# Fitting a nanobody to 3-isopropylmalate dehydratase

A site made mostly of polar loops poses a chemical problem: water already satisfies its exposed backbone and charged side chains, so a binder must replace the hydrogen bonds it displaces. This site on 3-isopropylmalate dehydratase, from the Terrabacteria group, mixes such groups with a few hydrophobic side chains. All structures and binding effects here are computed, and none has been tested experimentally.

Target sequence: MILEGAAVVIRQDNIDTDVLYPGSYLNIADPEQMKPYLFEGLDPSLRDQLGRPTILVVGENFGTGSSREHVPHAMLAWGIRCVLGKSFARIFYRNCINLGLPAIVCPEAVDAAEPGVTVRIDTDTGTVHVGDATFQAVPLPSFMRDMLASGGLVDWARRRLAEAG

Starting nanobody: QVQLQESGGGLVQAGGSLRLSCAASGITLSKNIMAWYRQTPGKQRERIAIITPDGKTEYVDSVKGRFTISRDDAKNTMYLQMNSLIPEDTAVYYCNLMVSEGYLTDDFWGRGTQVTVSS

A model of the two together, with the target as the first chain:
Amino acid sequence: MILEGAAVVIRQDNIDTDVLYPGSYLNIADPEQMKPYLFEGLDPSLRDQLGRPTILVVGENFGTGSSREHVPHAMLAWGIRCVLGKSFARIFYRNCINLGLPAIVCPEAVDAAEPGVTVRIDTDTGTVHVGDATFQAVPLPSFMRDMLASGGLVDWARRRLAEAG
Amino acid sequence: QVQLQESGGGLVQAGGSLRLSCAASGITLSKNIMAWYRQTPGKQRERIAIITPDGKTEYVDSVKGRFTISRDDAKNTMYLQMNSLIPEDTAVYYCNLMVSEGYLTDDFWGRGTQVTVSS
């Protein structure tokens, strides 16, 4: 599938989930209600670049710290189509895939992306377009691509049960 | 098995100093990114200091110039030297170890040590 959006770029490495979504609002269950808190401890003004289809471009070790599913929930609610990074904390990576938010590793594309540039990602081929430049992402296993195409773990599991039955 | 054990917390008068230690077993600290976090009652947990394998350090503004993160590779131990303490530094302090495997990173945590700064 094709993911396309304007780049929002966060250059800082080692960003932890506590600055991405505050722990005092973990009891919120509705992703629409989570939106005002995304990036609150990092840079709230980043939210001014959201509201249109967006590719979030990040550095190394993005999403370290505590597990916080609220982060990918809020990102999806804002219209972030994909997180394109150099590397990810494993728990953040798993939370993204499970919730149907693609997390793609392509360090060269991250270095090339500037704020507002159009980024287009073909998740089937791993091809990443940053403006006129083309890069190849680190491959995803086929079951992860299937989960993303289904909209996450819950929807993927429903499809598998319906196919079996 | 990776284990992190914090020590050095306690009660101290304002203006005083403490040195926190985080001893690691089951892994070599010097090849990994490490950090100190703290959580005050009623506030969000925050990362206050980070040290990279090449020894680069970063601090949040509230502790910069007062706290120093360091590492003793021979003892496989990370430290936080805390000087000029103020009552606002009262919190539970946690050590954090970030271990990379390819493009993915795992977090390991200590159980925390209480620091209380009296006025």

Numbering is sequential along each chain and follows no antibody scheme. The nanobody's CDR3 loop pairs its backbone with target Phe88 and Arg90, while CDR2 and framework residues meet target Asn14 and Gly65. Each variant is built from the current lead, the best design so far, and compared with it.

## E101I and D107M

In CDR3, Glu101 forms a salt bridge with target Arg90, and Asp107 hydrogen-bonds to the backbone of target Gly65. With both substitutions, engagement with the target likely intensifies, and this variant becomes the current lead.

Ile101 only grazes Arg90, but Met107 rests against target Thr64 and Gly65. Framework Tyr37 and Arg47 gain hydrogen bonds to target Asp16 and Thr64, respectively. These gains may outweigh the lost polar contacts.

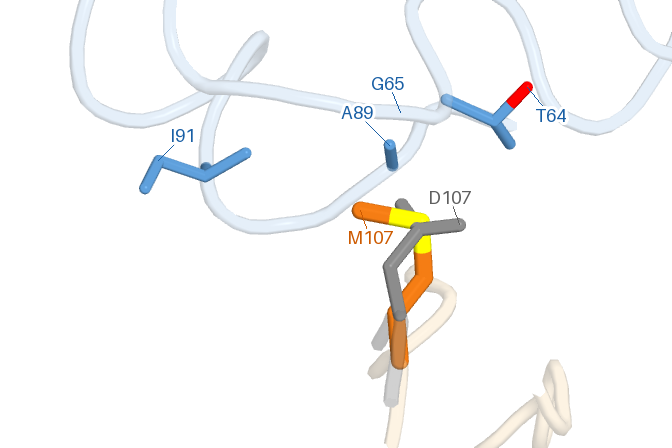
D107M beside target Thr64 and Gly65, with the old side chain gray, the new one orange and target residues blue. In every panel, a dashed line is a polar contact in that particular model; the discussion ignores those that don't recur across predictions.

## T105S and M107D

Binder Thr105 packs against and hydrogen-bonds to target Asn61, and its backbone pairs with target Phe88 and Arg90. Binder Met107 covers target Thr64 and Gly65. Engineered into the current lead, these substitutions are predicted to loosen binding sharply.

No reliable pose emerges. Serine keeps the hydroxyl but lacks threonine's methyl, which may help seat the loop, though shortening residue 107 could also contribute.

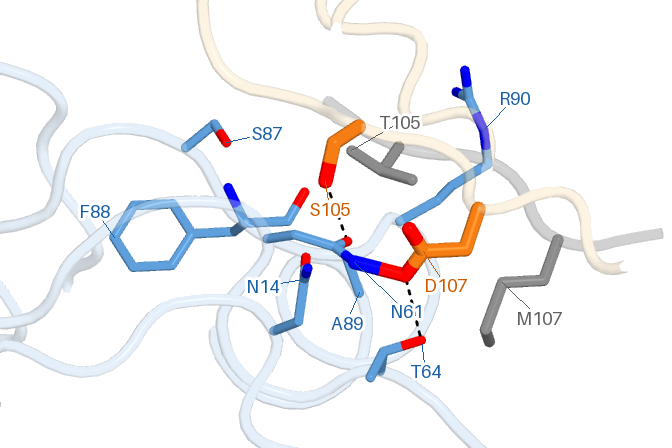
T105S and M107D near target Asn61, Thr64, Phe88 and Arg90.

## L29I and L104E

Leu29 in CDR1 has no lasting target contact, while Leu104 in CDR3 lies against target Arg90 and Tyr93. This variant's modelled grip is far looser than before.

Its placement is uncertain. Glutamate might seem a good neighbor for arginine, but the leucine probably supplies nonpolar packing that a carboxylate cannot replace.

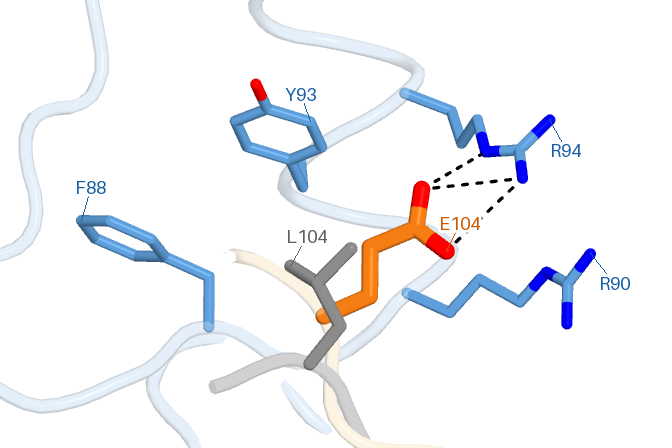
L104E near target Phe88, Arg90, Tyr93 and Arg94.

## I101F and D106W

Binder Ile101 brushes target Arg90, while binder Asp106 packs against that arginine and forms a salt bridge with it. The double change is expected to hurt binding badly.

The complex cannot be modelled with confidence. Losing the charge pair and crowding Arg90 with aromatic rings are both plausible causes.

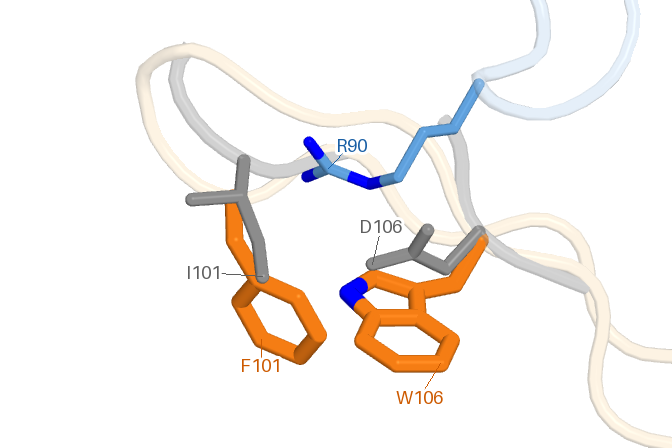
I101F and D106W around target Arg90, with the variant laid onto the earlier design's pose.

## E58Q and M107D

Glu58 in CDR2 lightly touches target Gln12, and binder Met107 sits against target Thor64 and Gly65. The prediction for this pair: probably a worse binder.

Gln58 keeps no steady contact, and Asp107 only skims target Thr64, Gly65 and Ala89. Binder Ser100 gains a hydrogen bond to target Asn61, but binder Arg47 loses its bond to Thr64. Aspartate may be too short to pack as methionine does.

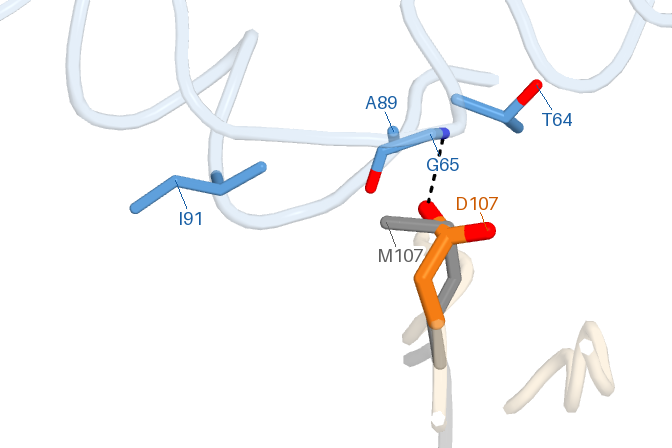
M107D beside target Thr64, Gly65 and Ala89.

## I50S and T105L

Ile50 in CDR2 leans on target Asn14, and binder Thr105 holds target Asn61 from within the paired backbone stretch. This variant's engagement likely fades dramatically.

No dependable pose is found. Serine offers less packing surface than isoleucine, while leucine adds bulk and lacks threonine's hydroxyl, so either could be responsible.

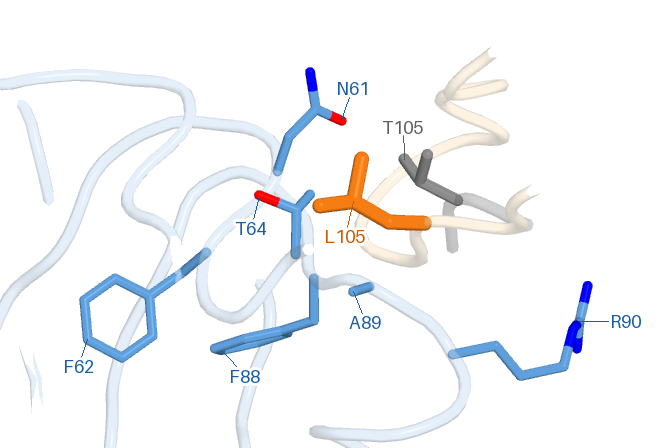
T105L, overlaid on the earlier design's pose, near target Asn61, Phe88 and Arg90.

## I33V and S100R

Ile33 in CDR1 grazes target Asn14 and Asn61, and Ser100 in CDR3 just reaches Asn61. Built into the current lead, these substitutions tighten predicted binding, and both are carried forward.

Arg100 forms a salt bridge with target Glu60, and both hydrogen-bonds to and packs against target Ser87. Val33 settles onto Asn14, while binder Tyr37 and Tyr103 gain packing against target Asp16 and Tyr93, respectively. Arginine's reach and charge offer an attractive explanation, although valine may share the credit.

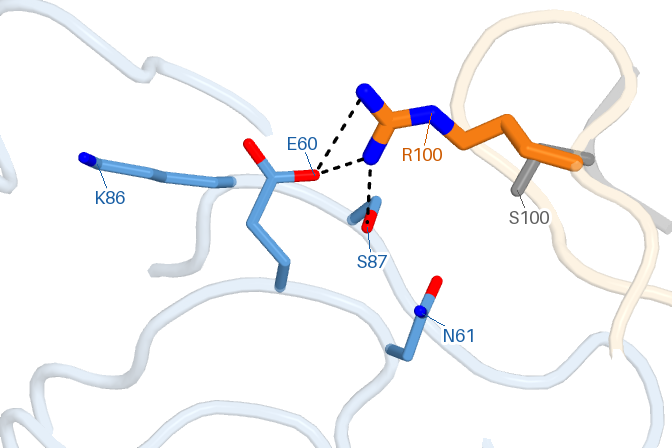
S100R among target Glu60, Asn61, Lys86 and Ser87.

## M98Y and L104S

In CDR3, Met98 contacts target Thr64, and Leu104 now nestles against target Phe88, Arg90 and Tyr93. The variant's computed grip is looser than before.

Tyr98 packs against target Asn14, Asn61 and Thr64 and hydrogen-bonds to Thr64. Ser104, however, hardly reaches Phe88 and Arg90, and binder Tyr103 loses its packing against Tyr93. The lost hydrophobic contact seems to cost more than the new tyrosine provides.

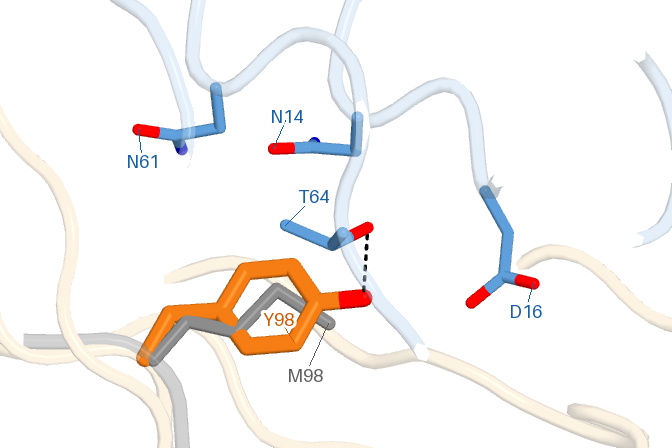
M98Y near target Asn14, Asp16, Asn61 and Thr64.

## T52N and I101L

Thr52 in CDR2 skims target Asn14, as binder Ile101 does target Arg90. The change is predicted to be roughly neutral for binding, so the current lead stays.

Asn52 gains a hydrogen bond to Asn14, Leu101 remains peripheral, and binder Tyr37 stops packing against target Asp16. A new hydrogen bond may earn little when it merely replaces one to water.

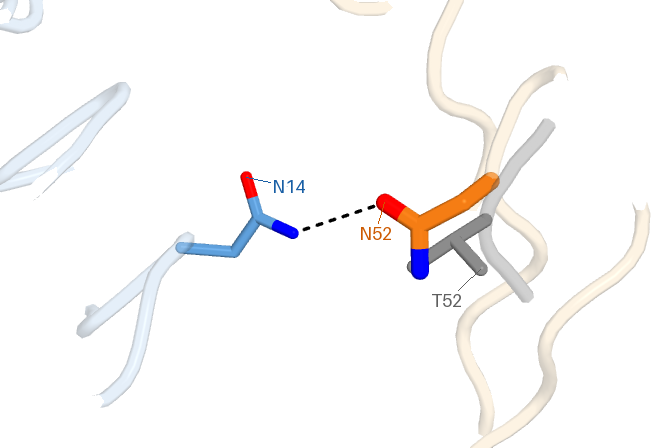
T52N beside target Asn14.

## V33W and T52L

Binder Val33 rests on target Asn14, which binder Thr52 only brushes. The computed verdict is probably a neutral change, and neither substitution is kept.

Trp33 hydrogen-bonds to Asn14 and lies against target Asn61, while Leu52 stays marginal. Binder Tyr37 again loses its packing against target Asp16. There appears to be room for bulk here, with gains and losses about balanced.

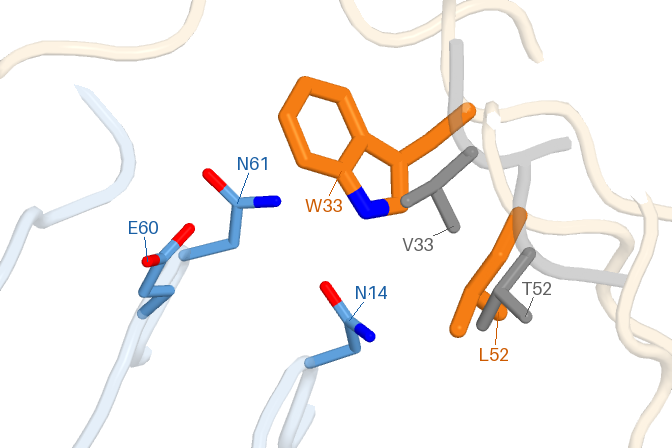
V33W and T52L near target Asn14, Glu60 and Asn61.

## L104P and D106W

Binder Leu104 covers target Phe88, Arg90 and Tyr93, and binder Asp106 pairs with Arg90's charge. Introduced into the current lead, these substitutions greatly loosen modelled binding.

No trustworthy pose results. Proline may distort the backbone where it pairs with the target, and tryptophan cannot replace the salt bridge.

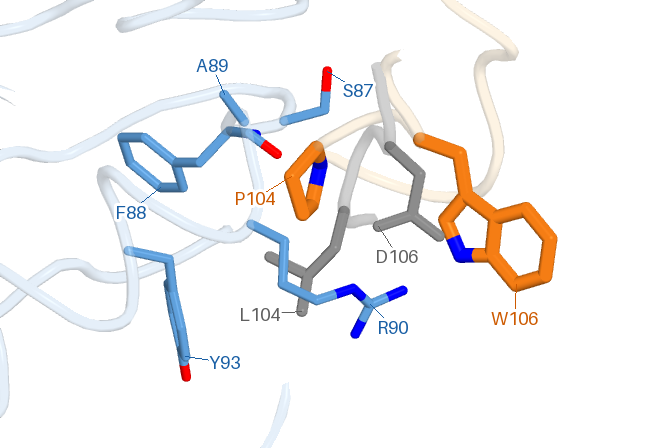
L104P and D106W, overlaid on the earlier design's pose, near target Phe88, Arg90 and Tyr93.

## R100V and T105S

Binder Arg100 engages target Glu60 and Ser87, while binder Thr105 meets target Asn61, Phe88 and Arg90. The expected grip is much looser than before.

The binding geometry is unresolved. Valine lacks arginine's charge and length, and this second setback involving Ser105 suggests, without isolating the effect, that a hydroxyl alone is insufficient there.

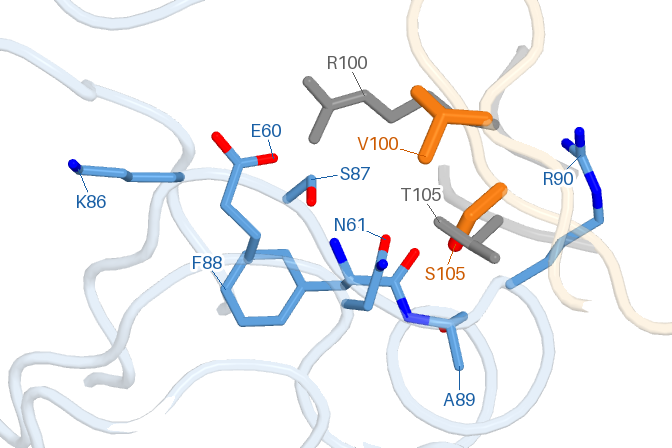
R100V and T105S, overlaid on the earlier design's pose, near target Glu60, Asn61 and Ser87.

## I50H and L104W

Binder Ile50 packs against target Asn14, and binder Leu104 against target Phe88, Arg90 and Tyr93. This change severely hurts predicted binding.

The nanobody finds no convincing position. Both substitutions trade branched aliphatic side chains for flat rings, so shape may matter as much as hydrophobicity.

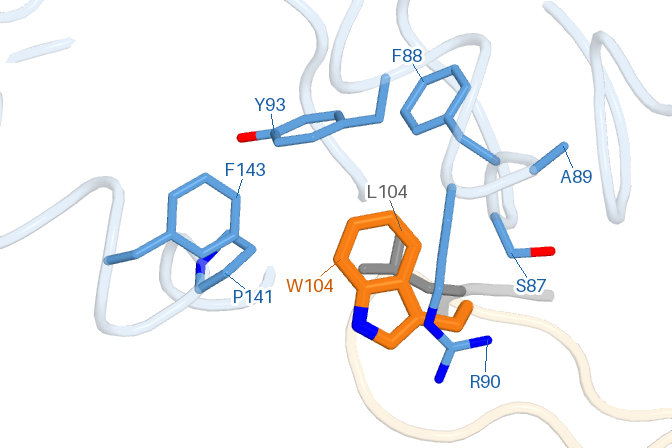
L104W near target Phe88, Tyr93, Pro141 and Phe143.

## L104W and T105L

These CDR3 neighbors both contact target Phe88 and Arg90, with Leu104 also touching target Tyr93 and Thr105 bonding to target Asn61. The forecast: probably a far worse binder.

There is no reliable pose to inspect. Enlarging both side chains could push the paired backbones apart, and leucine cannot make threonine's side-chain hydrogen bond.

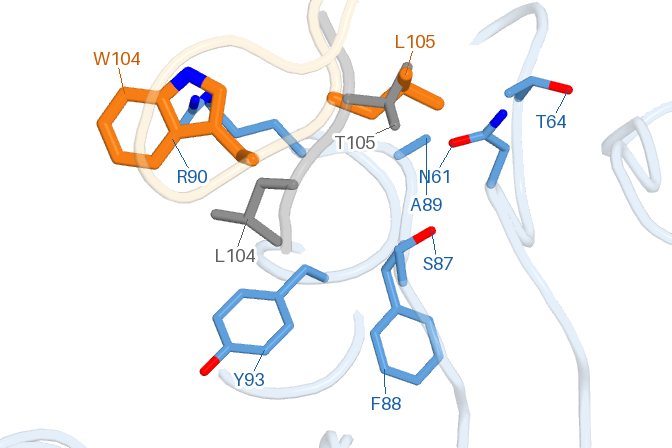
L104W and T105L, overlaid on the earlier design's pose, near target Asn61, Phe88, Arg90 and Tyr93.

## R100T and D106N

Binder Arg100 and Asp106 form salt bridges with target Glu60 and Arg90, respectively, and Arg100 also holds target Ser87. This variant's engagement likely fades steeply.

Thr100 hydrogen-bonds to target Asn61, and Asn106 to Arg90. Both still find partners, which suggests that neutral hydrogen bonds are a poor exchange for complementary charge at one or both positions.

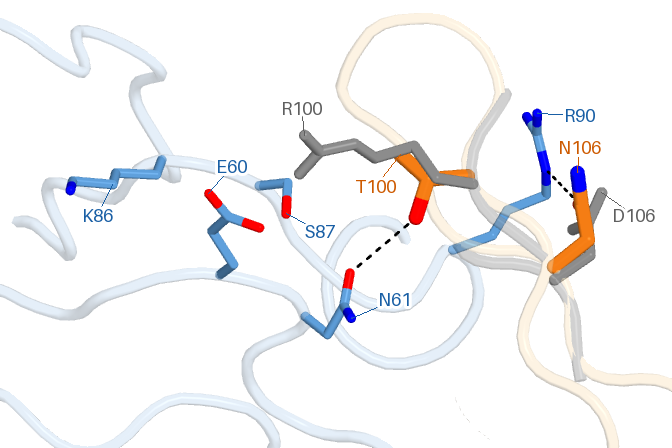
R100T and D106N near target Glu60, Asn61, Ser87 and Arg90.

## L29I and M107E

Binder Leu29 makes no steady target contact, and binder Met107 lies against target Thor64 and Gly65. Added to the current lead, these substitutions are predicted to tighten binding, and both are kept.

Ile29 still has no steady contact. Glu107 packs against Thr64 and hydrogen-bonds to the Gly65 backbone. Binder Arg47 gains a salt bridge with target Asp16, while binder Tyr37 and Tyr103 lose their packing against target Asp16 and Tyr93. Glutamate plausibly combines methionine's reach with the original aspartate's hydrogen bonding, though an indirect effect of Ile29 remains possible.

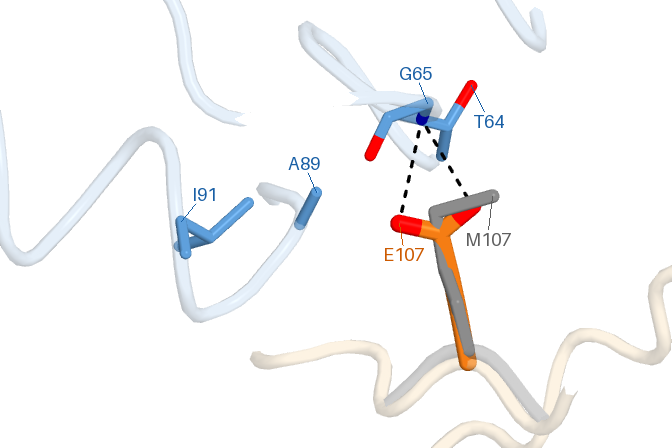
M107E beside target Thr64, Gly65, Ala89 and Ile91.

## D106S and E107S

Binder Asp106 pairs with target Arg90, and binder Glu107 spans target Thor64 and Gly65. This variant's predicted grip is looser than before.

Ser106 only grazes Arg90, and Ser107 has no lasting contact. Binder Tyr37 gains a hydrogen bond to target Asp16, but binder Arg47 loses its salt bridge there. Also gone are binder Glu58's hydrogen bond to target Gln12 and binder Leu104's packing against target Phe88. Removing these acidic side chains seems to unsettle the wider interface.

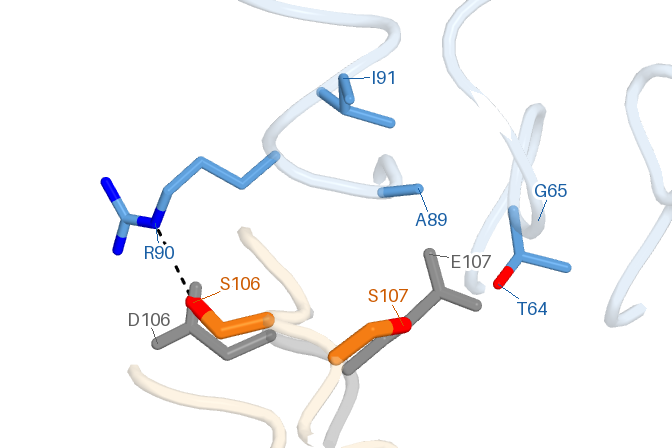
D106S and E107S near target Thr64, Gly65 and Arg90.

## What this target wants from a binder

The best design carries L29I, I33V, S100R, E101I and D107E relative to the start. Its interface is confidently modelled, and its predicted binding is far better than the starting nanobody's.

Final sequence: QVQLQESGGGLVQAGGSLRLSCAASGITISKNVMAWYRQTPGKQRERIAIITPDGKTEYVDSVKGRFTISRDDAKNTMYLQMNSLIPEDTAVYYCNLMVRIGYLTDEFWGRGTQVTVSS

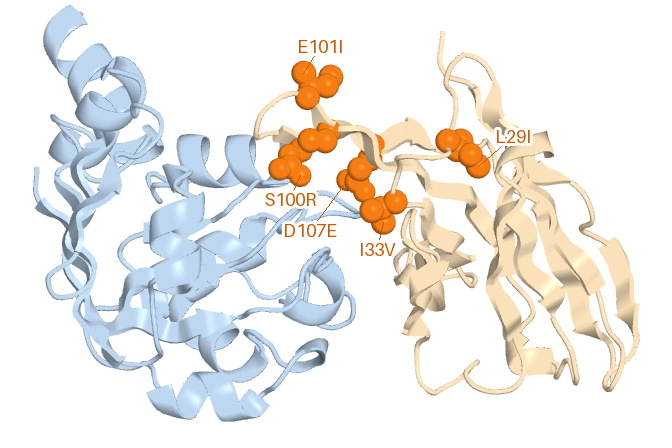
The final complex, with the target pale blue, the binder pale orange and side chains that differ from the start as orange spheres.

The predictions favor a CDR3 whose backbone pairs with target Phe88 and Arg90 through Tyr103 and Thr105. Along that stretch, Tyr103 covers target Val105 and Val138, medium-sized hydrophobic Leu104 meets target Phe88, Arg90 and Tyr93, and small, branched, polar Thr105 suits target Asn61.

Around this core, they favor charged binder side chains: Arg100 for target Glu60, Asp106 for target Arg90, and Glu107, long enough to pack against target Thor64 while bonding to Gly65. Binder Ile50 and Arg47 add support at target Asn14 and Asp16, while binder positions 33, 52 and 101 appear more forgiving.

Because the substitutions come in pairs, these individual preferences are inferences. Still, the predictions argue against making binder position 104 polar, bulky or proline, against replacing Thr105 or Ile50, against short side chains at 107, and against removing the charges at 100 and 106.